The target is a P-loop containing nucleoside triphosphate hydrolase from unclassified Caudoviricetes.

Target sequence: MIIIEGMDNSGKSTLAAHIARRLGLRVQESEGPPRSAQEINERCLRYETLQNTLLVRHPAVSNAIYGHFRDEGDPISPDIRERFYAAGHLIIYCDPLDRDLNDGHVVKDHDTPEHLAMLNQQKRQITQLYRGWAVRHAHIVYRIGDDMDRIVDWAHGH

Starting nanobody, numbered sequentially along the chain: EVQLVESGGGLVQPGGSLRLSCAASGGTLSKSIVGWFRQAPGKEREFVAAILLSEGLTAYADSVKGRFTISADNSKNTAYLQMNSLKPEDTAVYYCAKINVGSNHDWGQGTLVTVSS

Predicted complex (target, then binder):
């Protein structure tokens, strides 16, 4: 299965649509954060049954990254995680541009400078975690503006 | 290589029940995922239910939630699909599969379920 990983505003959806159109794949979009530990593990089980599908974010990756910022941590069962990494997925990491790490937060009337600084610090920490993960597990890195057809040709040949 | 044999299909009236069986040979189902799929005439094969046997974790298609129950008996190397409150739209060939890591799953031959008055 092709897995496209990365933060919001990293070009994941555009890349996903392009690859899926070129290779005749269905796109499974992200279904959001866990509703519960039971729900997220059931979701992962259902994802193992998908065929002819490109997946935008997998819970085994996103919960390992975002679990650092939750009291409950990472709810993914060890067996589900082991199966994910043993599956031989083709993994594409979408790396955000540095300006996109500082943009994209809509300032609300009640936001303080301290709150905005905290949100930006979390974005940088999440990016560092994703980049560390991608060094170990991603097969190719995409940045907005890269030639998407080179990625399609690589995925088709592999 | 695991060989899978489905049984328990047949003709049933709307509102009736059937229990499908998926018996495995040539390997164990324990620690595996077993899935049930169905294919109606003129349609693509669709997901129905799955069970992760190591944990008893289950998942269902929305169209069958609350009506169908997947289970397994590790001592008999067999998975089951209990189908209750059957509807005409449940008419299909039902397949079981051992969901392998990767893309090459082991498929049964299928069993026909017909829901008709």
């Amino acid at each position: 299965m092709i897995i496209i990983e990365g933060m919001d505003n990293s070009g994941k959806s555009t890349l996903a649509a392009h690859i899926a159109r070129r290779l005749g794949l269905r796109v499974q979009e992200s279904e959001g954060p866990p509703r519960s530990a039971q729900e997220i593990n059931e979701r992962c089980l259902r994802y193992e049954t998908l065929q002819n599908t490109l997946l935008v974010r997998h819970p085994a990756v996103s919960n390992a990254i975002y679990g650092h910022f939750r009291d409950e941590g990472d709810p993914i069962s060890p067996d589900i995680r082991e199966r994910f990494y043993a599956a031989g997925h083709l993994i594409i990491y979408c790396d955000p541009l540095d300006r996109d790490l500082n943009d994209g937060h809509v300032v609300k009337d009640h936001d303080t400078p301290e709150h905005l600084a905290m949100l930006n610090q979390q974005k940088r920490q999440i990016t560092q975690l994703y980049r560390g993960w991608a060094v170990r597990h991603a097969h190719i890195v995409y940045r907005i503006g890269d030639d998407m057809d080179r990625i399609v040709d690589w995925a088709h040949g592999h | 290589e695991v060989q899978l044999v489905e049984s328990g299909g047949g003709l049933v009236q709307p509102g009736g029940s059937l229990r499908l069986s998926c018996a495995a040979s040539g390997g164990t189902l324990s620690k595996s995922i077993v899935g049930w799929f169905r294919q109606a005439p003129g349609k693509e094969r669709e997901f129905v239910a799955a069970i992760l046997l190591s944990e008893g974790l289950t998942a269902y298609a929305d169209s069958v939630k609350g009506r169908f129950t997947i289970s397994a008996d590790n001592s008999k190397n067999t998975a089951y699909l209990q189908m209750n409150s059957l509807k005409p739209e449940d008419t299909a060939v039902y397949y079981c599969a051992k969901i392998n890591v990767g893309s090459n799953h082991d498929w049964g031959q299928g069993t026909l379920v017909t829901v008709s008055s």

Every structure and effect described here was predicted by computation, and none was measured.

The first step was T58H, in the binder's CDR2, where Thr58 only grazed the target's Glu42 and Leu45. The mutation was predicted to make little difference to binding. His58 formed a backbone hydrogen bond to Glu42 and its neighbours gained other contacts, but the binder's Ser54 and Glu55 lost hydrogen bonds and its Leu57 left Leu45. These changes may have cancelled out, and the starting design remained the current lead.

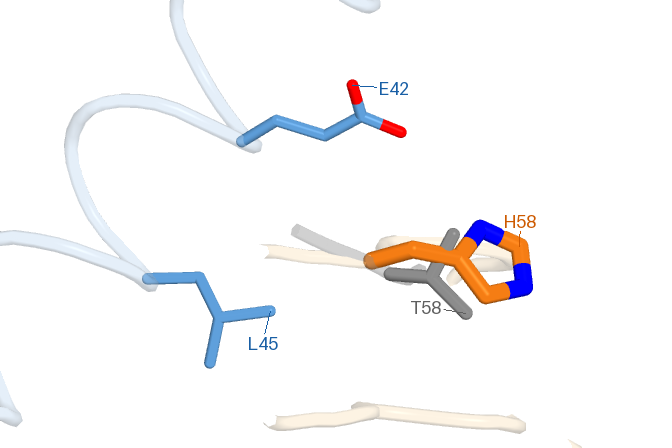
T58H beside the target's Glu42 and Leu45, with the old side chain gray, the new one orange and target residues blue. The close-ups each come from a single predicted structure, whose polar contacts are dashed; only those that persist from model to model count as bonds in the text.

I33Y/L52Q changed two aliphatic binder residues. Ile33, in CDR1, rested against the target's Leu45, Glu48 and Arg83, and Leu52, in CDR2, against Leu45 and Ile80. The predicted affinity trailed that of the current lead by a wide margin. The variant could not be placed reliably on the target. A bulky ring at position 33 or a polar amide at 52 might each have disturbed this largely hydrophobic contact.

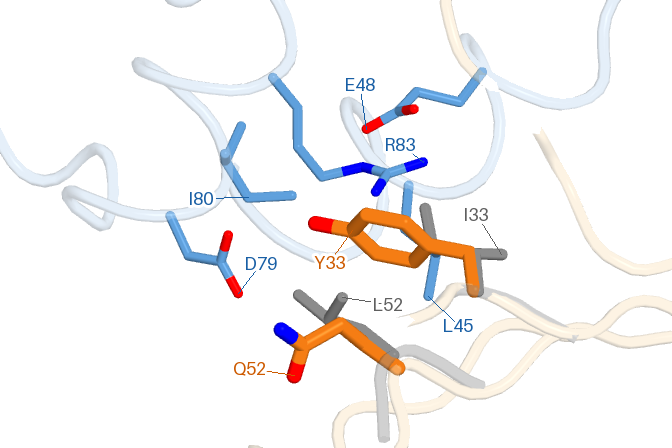
I33Y/L52Q laid onto the earlier design's pose, with the target's Leu45, Glu48, Ile80 and Arg83.

I33R altered only the isoleucine facing the target's Leu45, Glu48 and Arg83. In the model, this variant seemed to bind less strongly than the current lead. No dependable pose emerged. Arginine could in principle pair with Glu48, but it was probably too long for the site and would have brought positive charge close to Arg83.

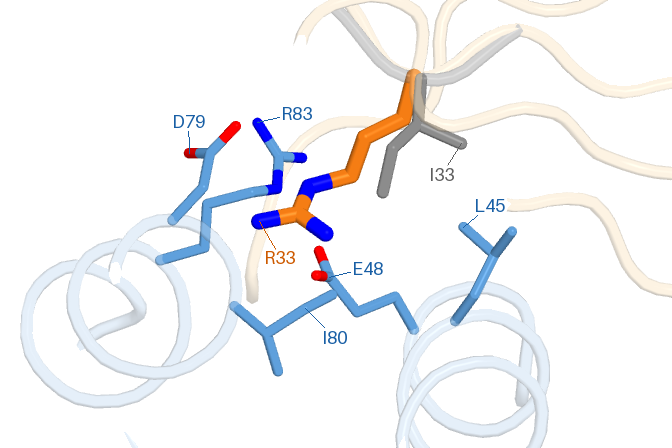
I33R superposed on the earlier design's pose, near the target's Leu45, Glu48 and Arg83.

T58G removed the side chain of the binder's Thr58, which lay at the fringe of the target's Glu42 and Leu45. Versus the current lead, it was predicted to bind worse. Gly58 kept the same faint contacts, while in CDR3 Val101 lost touch with the target's Ala86. The local contacts did not explain the result, though glycine may have made the backbone too flexible.

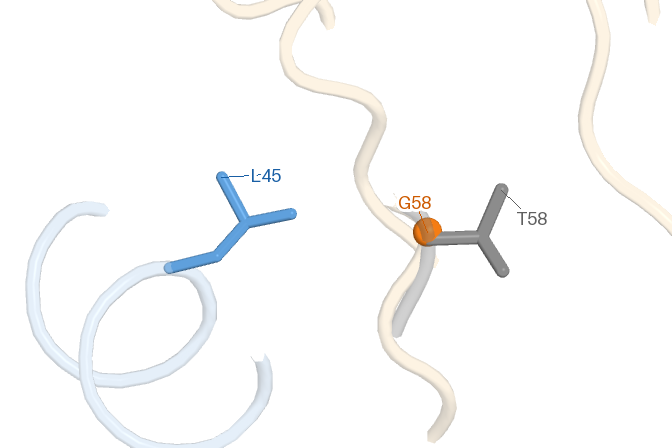
T58G next to the target's Leu45.

L52V/G102N shortened the leucine that met the target's Leu45 and Ile80 and added a side chain to Gly102, a CDR3 residue just within reach of the target's Ala87. Our calculations indicated that the pair strongly disfavored complex formation. The binding geometry was uncertain, and the effects of the two mutations could not be separated.

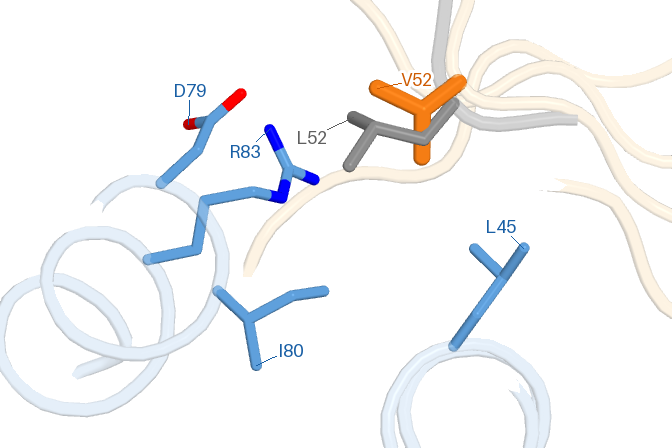
L52V laid onto the earlier design's pose, with the target's Leu45, Asp79, Ile80 and Arg83.

I33F/L57N replaced two binder residues that shared the target's Leu45, with Ile33 also touching Glu48 and Arg83, and Leu57 of CDR2 also touching Asn41. The mutations were predicted to make the nanobody bind far worse. The model gave no trustworthy contacts. Crowding by the phenyl ring and loss of leucine's hydrophobic surface were both plausible causes.

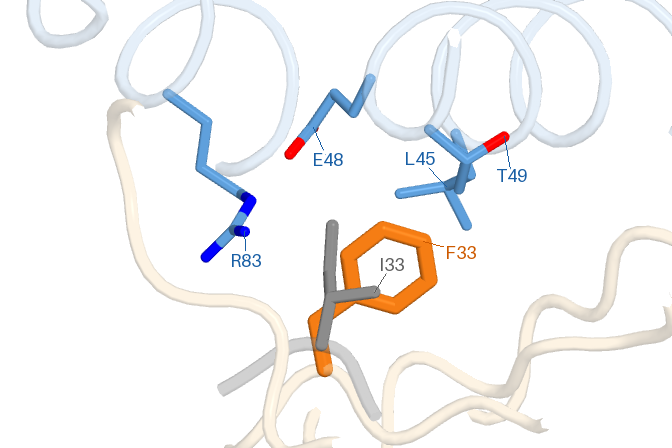
I33F among the target's Leu45, Glu48, Thr49 and Arg83.

K31T exchanged a CDR1 lysine that only brushed the target's Arg83. The computed affinity fell short of the current lead's. Thr31 made equally little contact, but the binder's Ile99 no longer lay against the target's Glu48, suggesting an indirect effect on how CDR3 sat.

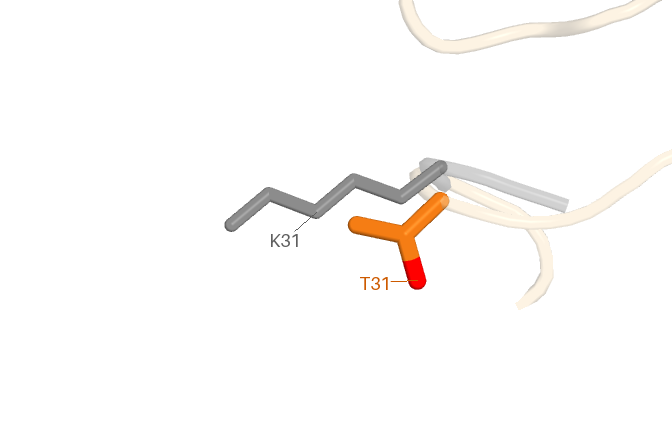
K31T, with no target residue close enough to be drawn.

S54D/T58I altered two CDR2 residues: Ser54, which hydrogen-bonded to the target's Asp79, and Thr58, which skimmed Glu42 and Leu45. The modelled variant appeared to bind much less strongly than the current lead. Its pose was unresolved. An aspartate facing Asp79 would be expected to repel it, although Ile58 may also have contributed.

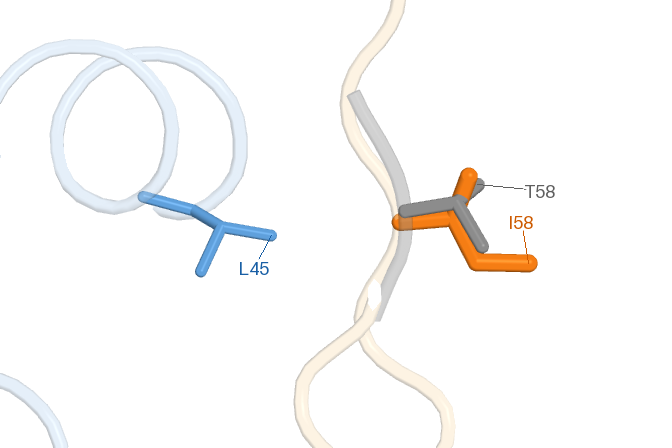
T58I beside the target's Leu45.

G102D put an acidic side chain on the CDR3 glycine that lightly touched the target's Ala87. Compared with the current lead, it was predicted to bind far worse. No credible complex was obtained. Together with the earlier variant containing G102N, this suggested that the loop needed either the small size of glycine or the backbone angles it allows.

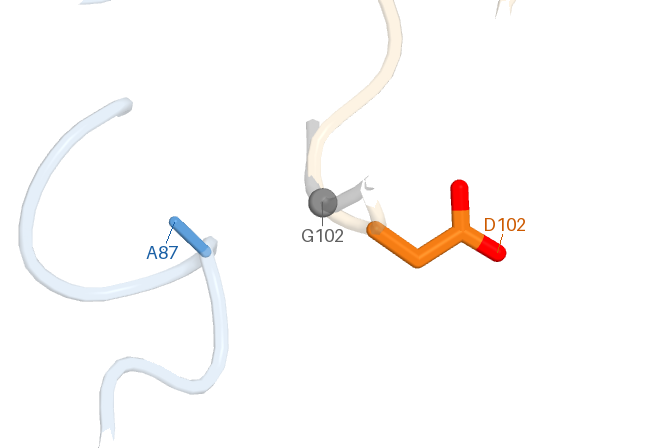
G102D overlaid on the earlier design's pose, next to the target's Ala87.

V101P changed the adjacent CDR3 residue, whose valine sat against the target's Ala86 and Ala87. Our calculations indicated that it favored complex formation, and the variant became the current lead. Pro101 kept the contact with Ala87 and exchanged Ala86 for the target's Glu48. Reaching Glu48 may have seated the loop better against the helix that carries Leu45.

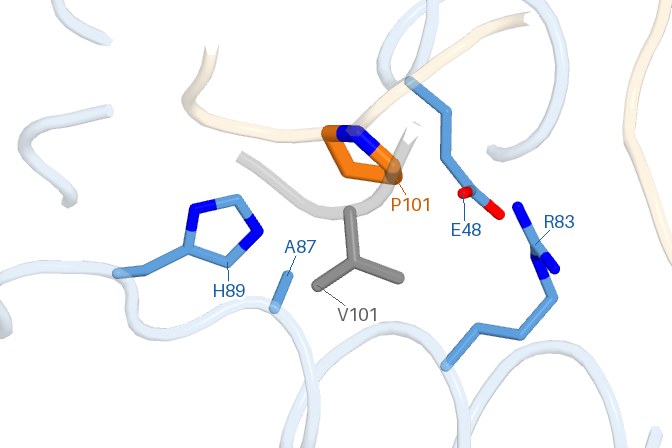
V101P, with the preceding binder laid onto the variant's pose, near the target's Glu48, Arg83, Ala87 and His89.

A59S/H105Y came next. In the current lead, Ala59 of CDR2 contacted the target's Glu42 and Leu45, while His105 of CDR3 hydrogen-bonded to the backbone of the target's Thr49 and leaned on Gln51. The pair was predicted to make binding much worse. The variant had no well-defined pose. Tyrosine may have broken the histidine's hydrogen bond, or a serine hydroxyl may have been poorly suited to lie beside Leu45.

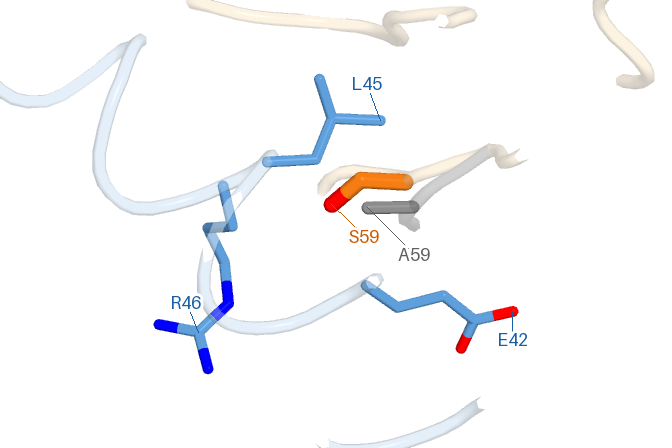
A59S with the target's Glu42, Leu45 and Arg46.

E55S/N104S introduced two serines. Glu55, in CDR2, hydrogen-bonded to the target's Ser77 but lay near the like charge of Asp79, and Asn104, in CDR3, scarcely reached the target's Gln51. The predicted affinity exceeded that of the current lead, and both mutations were carried forward. The serines made only faint contact, with Asp79 and Gln51 respectively, and the binder's Ser54 lost its hydrogen bond to Asp79. Relief of charge repulsion may have outweighed the lost hydrogen bonds, though neither mutation was tested alone.

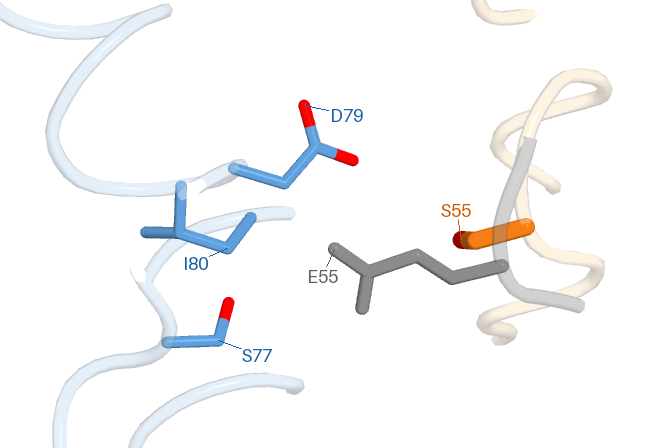
E55S near the target's Ser77, Asp79 and Ile80.

L52V/L57S shrank two CDR2 leucines, of which Leu52 now touched the target's Arg83 and Leu57 covered Asn41, Leu45 and Ile80. In the model, the variant seemed to bind about as strongly as the current lead, which was kept. Val52 settled against Leu45, Ser57 hardly reached it, and the binder's Ile33 lost contact with the target's Glu48. The valine's contact may have offset these losses. Its tolerance here also pointed toward G102N as the problem in L52V/G102N, although the background differed.

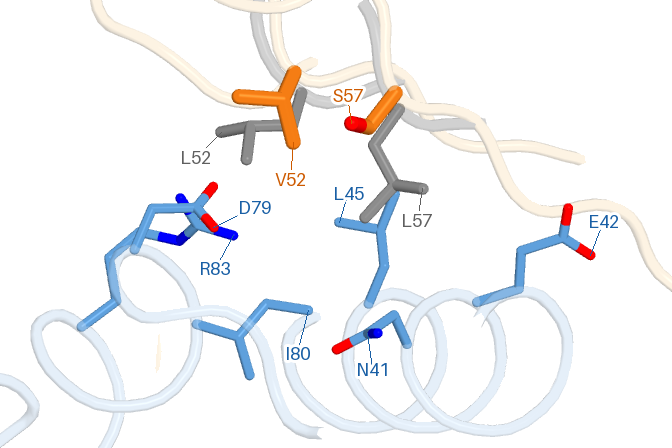
L52V/L57S with the target's Asn41, Leu45, Ile80 and Arg83.

P101I replaced the CDR3 proline that rested on the target's Glu48. Versus the current lead, it was computed to bind worse. Ile101 touched the target's Ala87 but not Glu48, much as valine had, which supported the idea that reaching Glu48 mattered at this position.

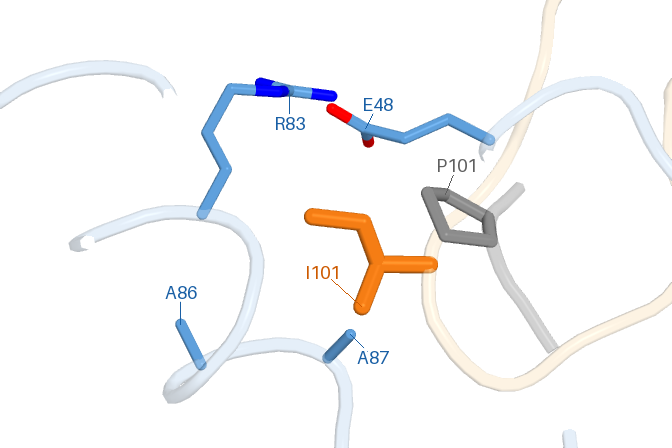
P101I with the target's Glu48, Arg83, Ala86 and Ala87.

L57F put an aromatic ring in place of the CDR2 leucine that spanned the target's Asn41, Leu45 and Ile80. Our calculations indicated that it disfavored complex formation. Phe57 kept Asn41 and Leu45 but traded Ile80 for Glu42. Since serine had been tolerated here alongside Val52, an awkward fit of the ring seemed a likelier cause than the lost contact alone.

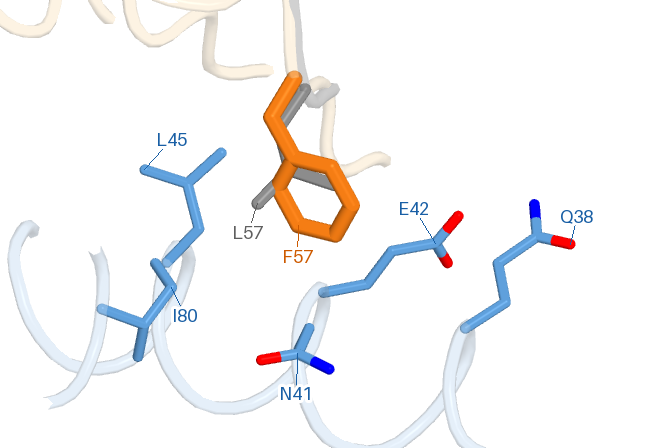
L57F among the target's Asn41, Glu42, Leu45 and Ile80.

A50W enlarged a CDR2 alanine whose methyl group met the target's Leu45. The mutation was predicted to make the nanobody bind far worse. The model could not position the variant with confidence. An indole ring probably could not fit where a methyl group already reached the target.

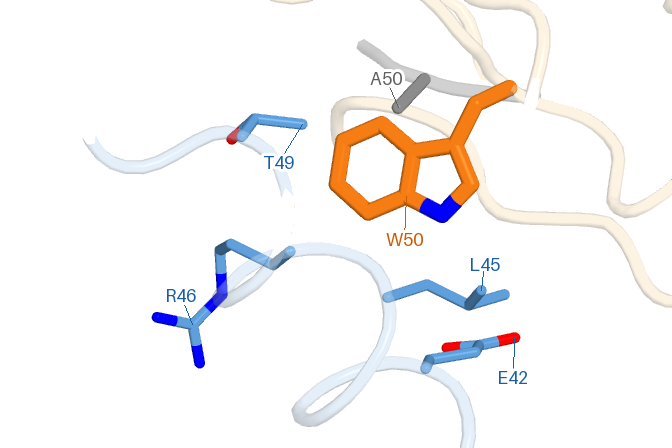
A50W with the target's Glu42, Leu45, Arg46 and Thr49.

I51L exchanged isomers at a CDR2 position in marginal contact with the target's Leu45. The predicted affinity roughly equalled that of the current lead, and the mutation was not adopted. Leu51 remained marginal, although the binder's Leu52 gained contact with Leu45. So conservative a change, largely outside the interface, probably altered little.

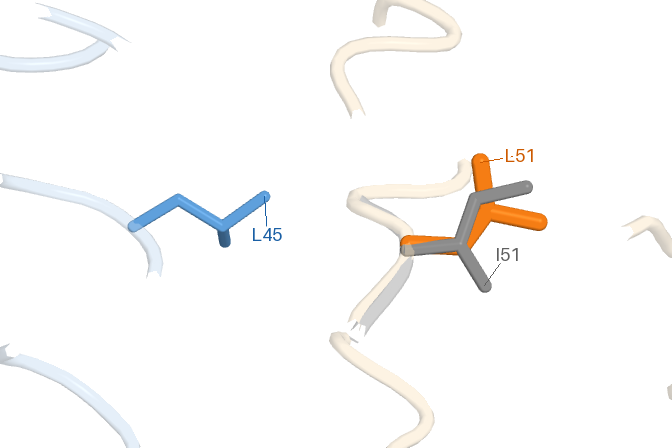
I51L near the target's Leu45.

I33T/P101I changed the CDR1 isoleucine lying against the target's Leu45, Glu48 and Arg83, together with the CDR3 proline on Glu48. The modelled variant appeared to bind more strongly than the current lead and replaced it. Thr33 still touched Leu45 and now hydrogen-bonded to Glu48 and Arg83, while Ile101 lay against Glu48, Arg83 and Ala87. Because P101I alone had been unfavorable in the same lead, the gain depended on I33T, either by itself or in cooperation with Ile101. Threonine likely suited this mixed site by offering a methyl group to the leucine and a hydroxyl to the charged residues, and its smaller size may have let Ile101 move in.

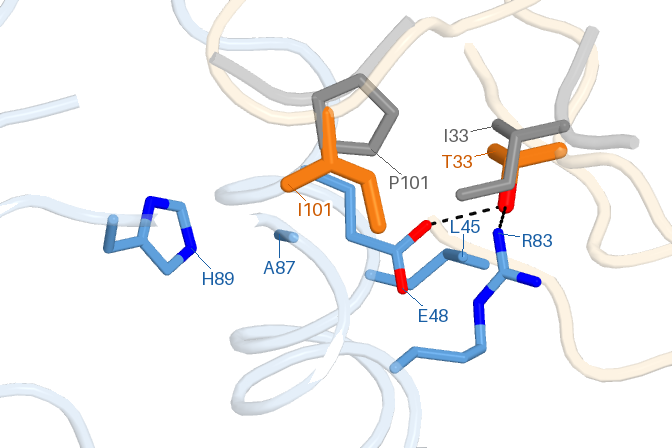
I33T/P101I with the target's Leu45, Glu48, Arg83 and Ala87.

That variant was the best design overall. It differed from the start by I33T/E55S/V101I/N104S, had a confidently modelled interface and was predicted to bind far better than the starting nanobody.

Final sequence: EVQLVESGGGLVQPGGSLRLSCAASGGTLSKSTVGWFRQAPGKEREFVAAILLSSGLTAYADSVKGRFTISADNSKNTAYLQMNSLKPEDTAVYYCAKINIGSSHDWGQGTLVTVSS

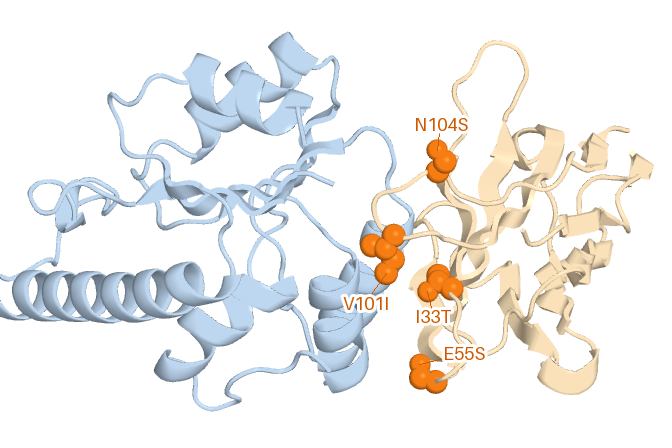
The whole final complex, with the target pale blue, the binder pale orange and side chains that differ from the start as orange spheres.

The predictions favored a binder that surrounded the target's Leu45 with small or aliphatic side chains, here Ala50, Leu52, Leu57 and Ala59. Framework residues extended this surface along the same helix, with Phe37 and Phe47 on the target's Thr49 and Phe47 also on Arg46. At the target's charged Glu48 and Arg83, the preferred arrangement was a small hydrogen-bonding residue, Thr33, supported by the aliphatic Ile99 and Ile101, both reaching Glu48. Polar contacts completed the interface. The binder's Lys31 and Ser103 made backbone hydrogen bonds to Arg83 and Gln51 respectively, its His105 bonded to the Thr49 backbone, and its Glu44 formed a salt bridge with the target's Arg26.

The predictions also favored keeping the binder's Lys31 and Gly102, and avoiding glycine at position 58 and large side chains at 33, 50 and 57. On the weaker evidence of paired mutations, they favored small neutral residues over acidic ones at binder positions 54 and 55, opposite the target's Asp79.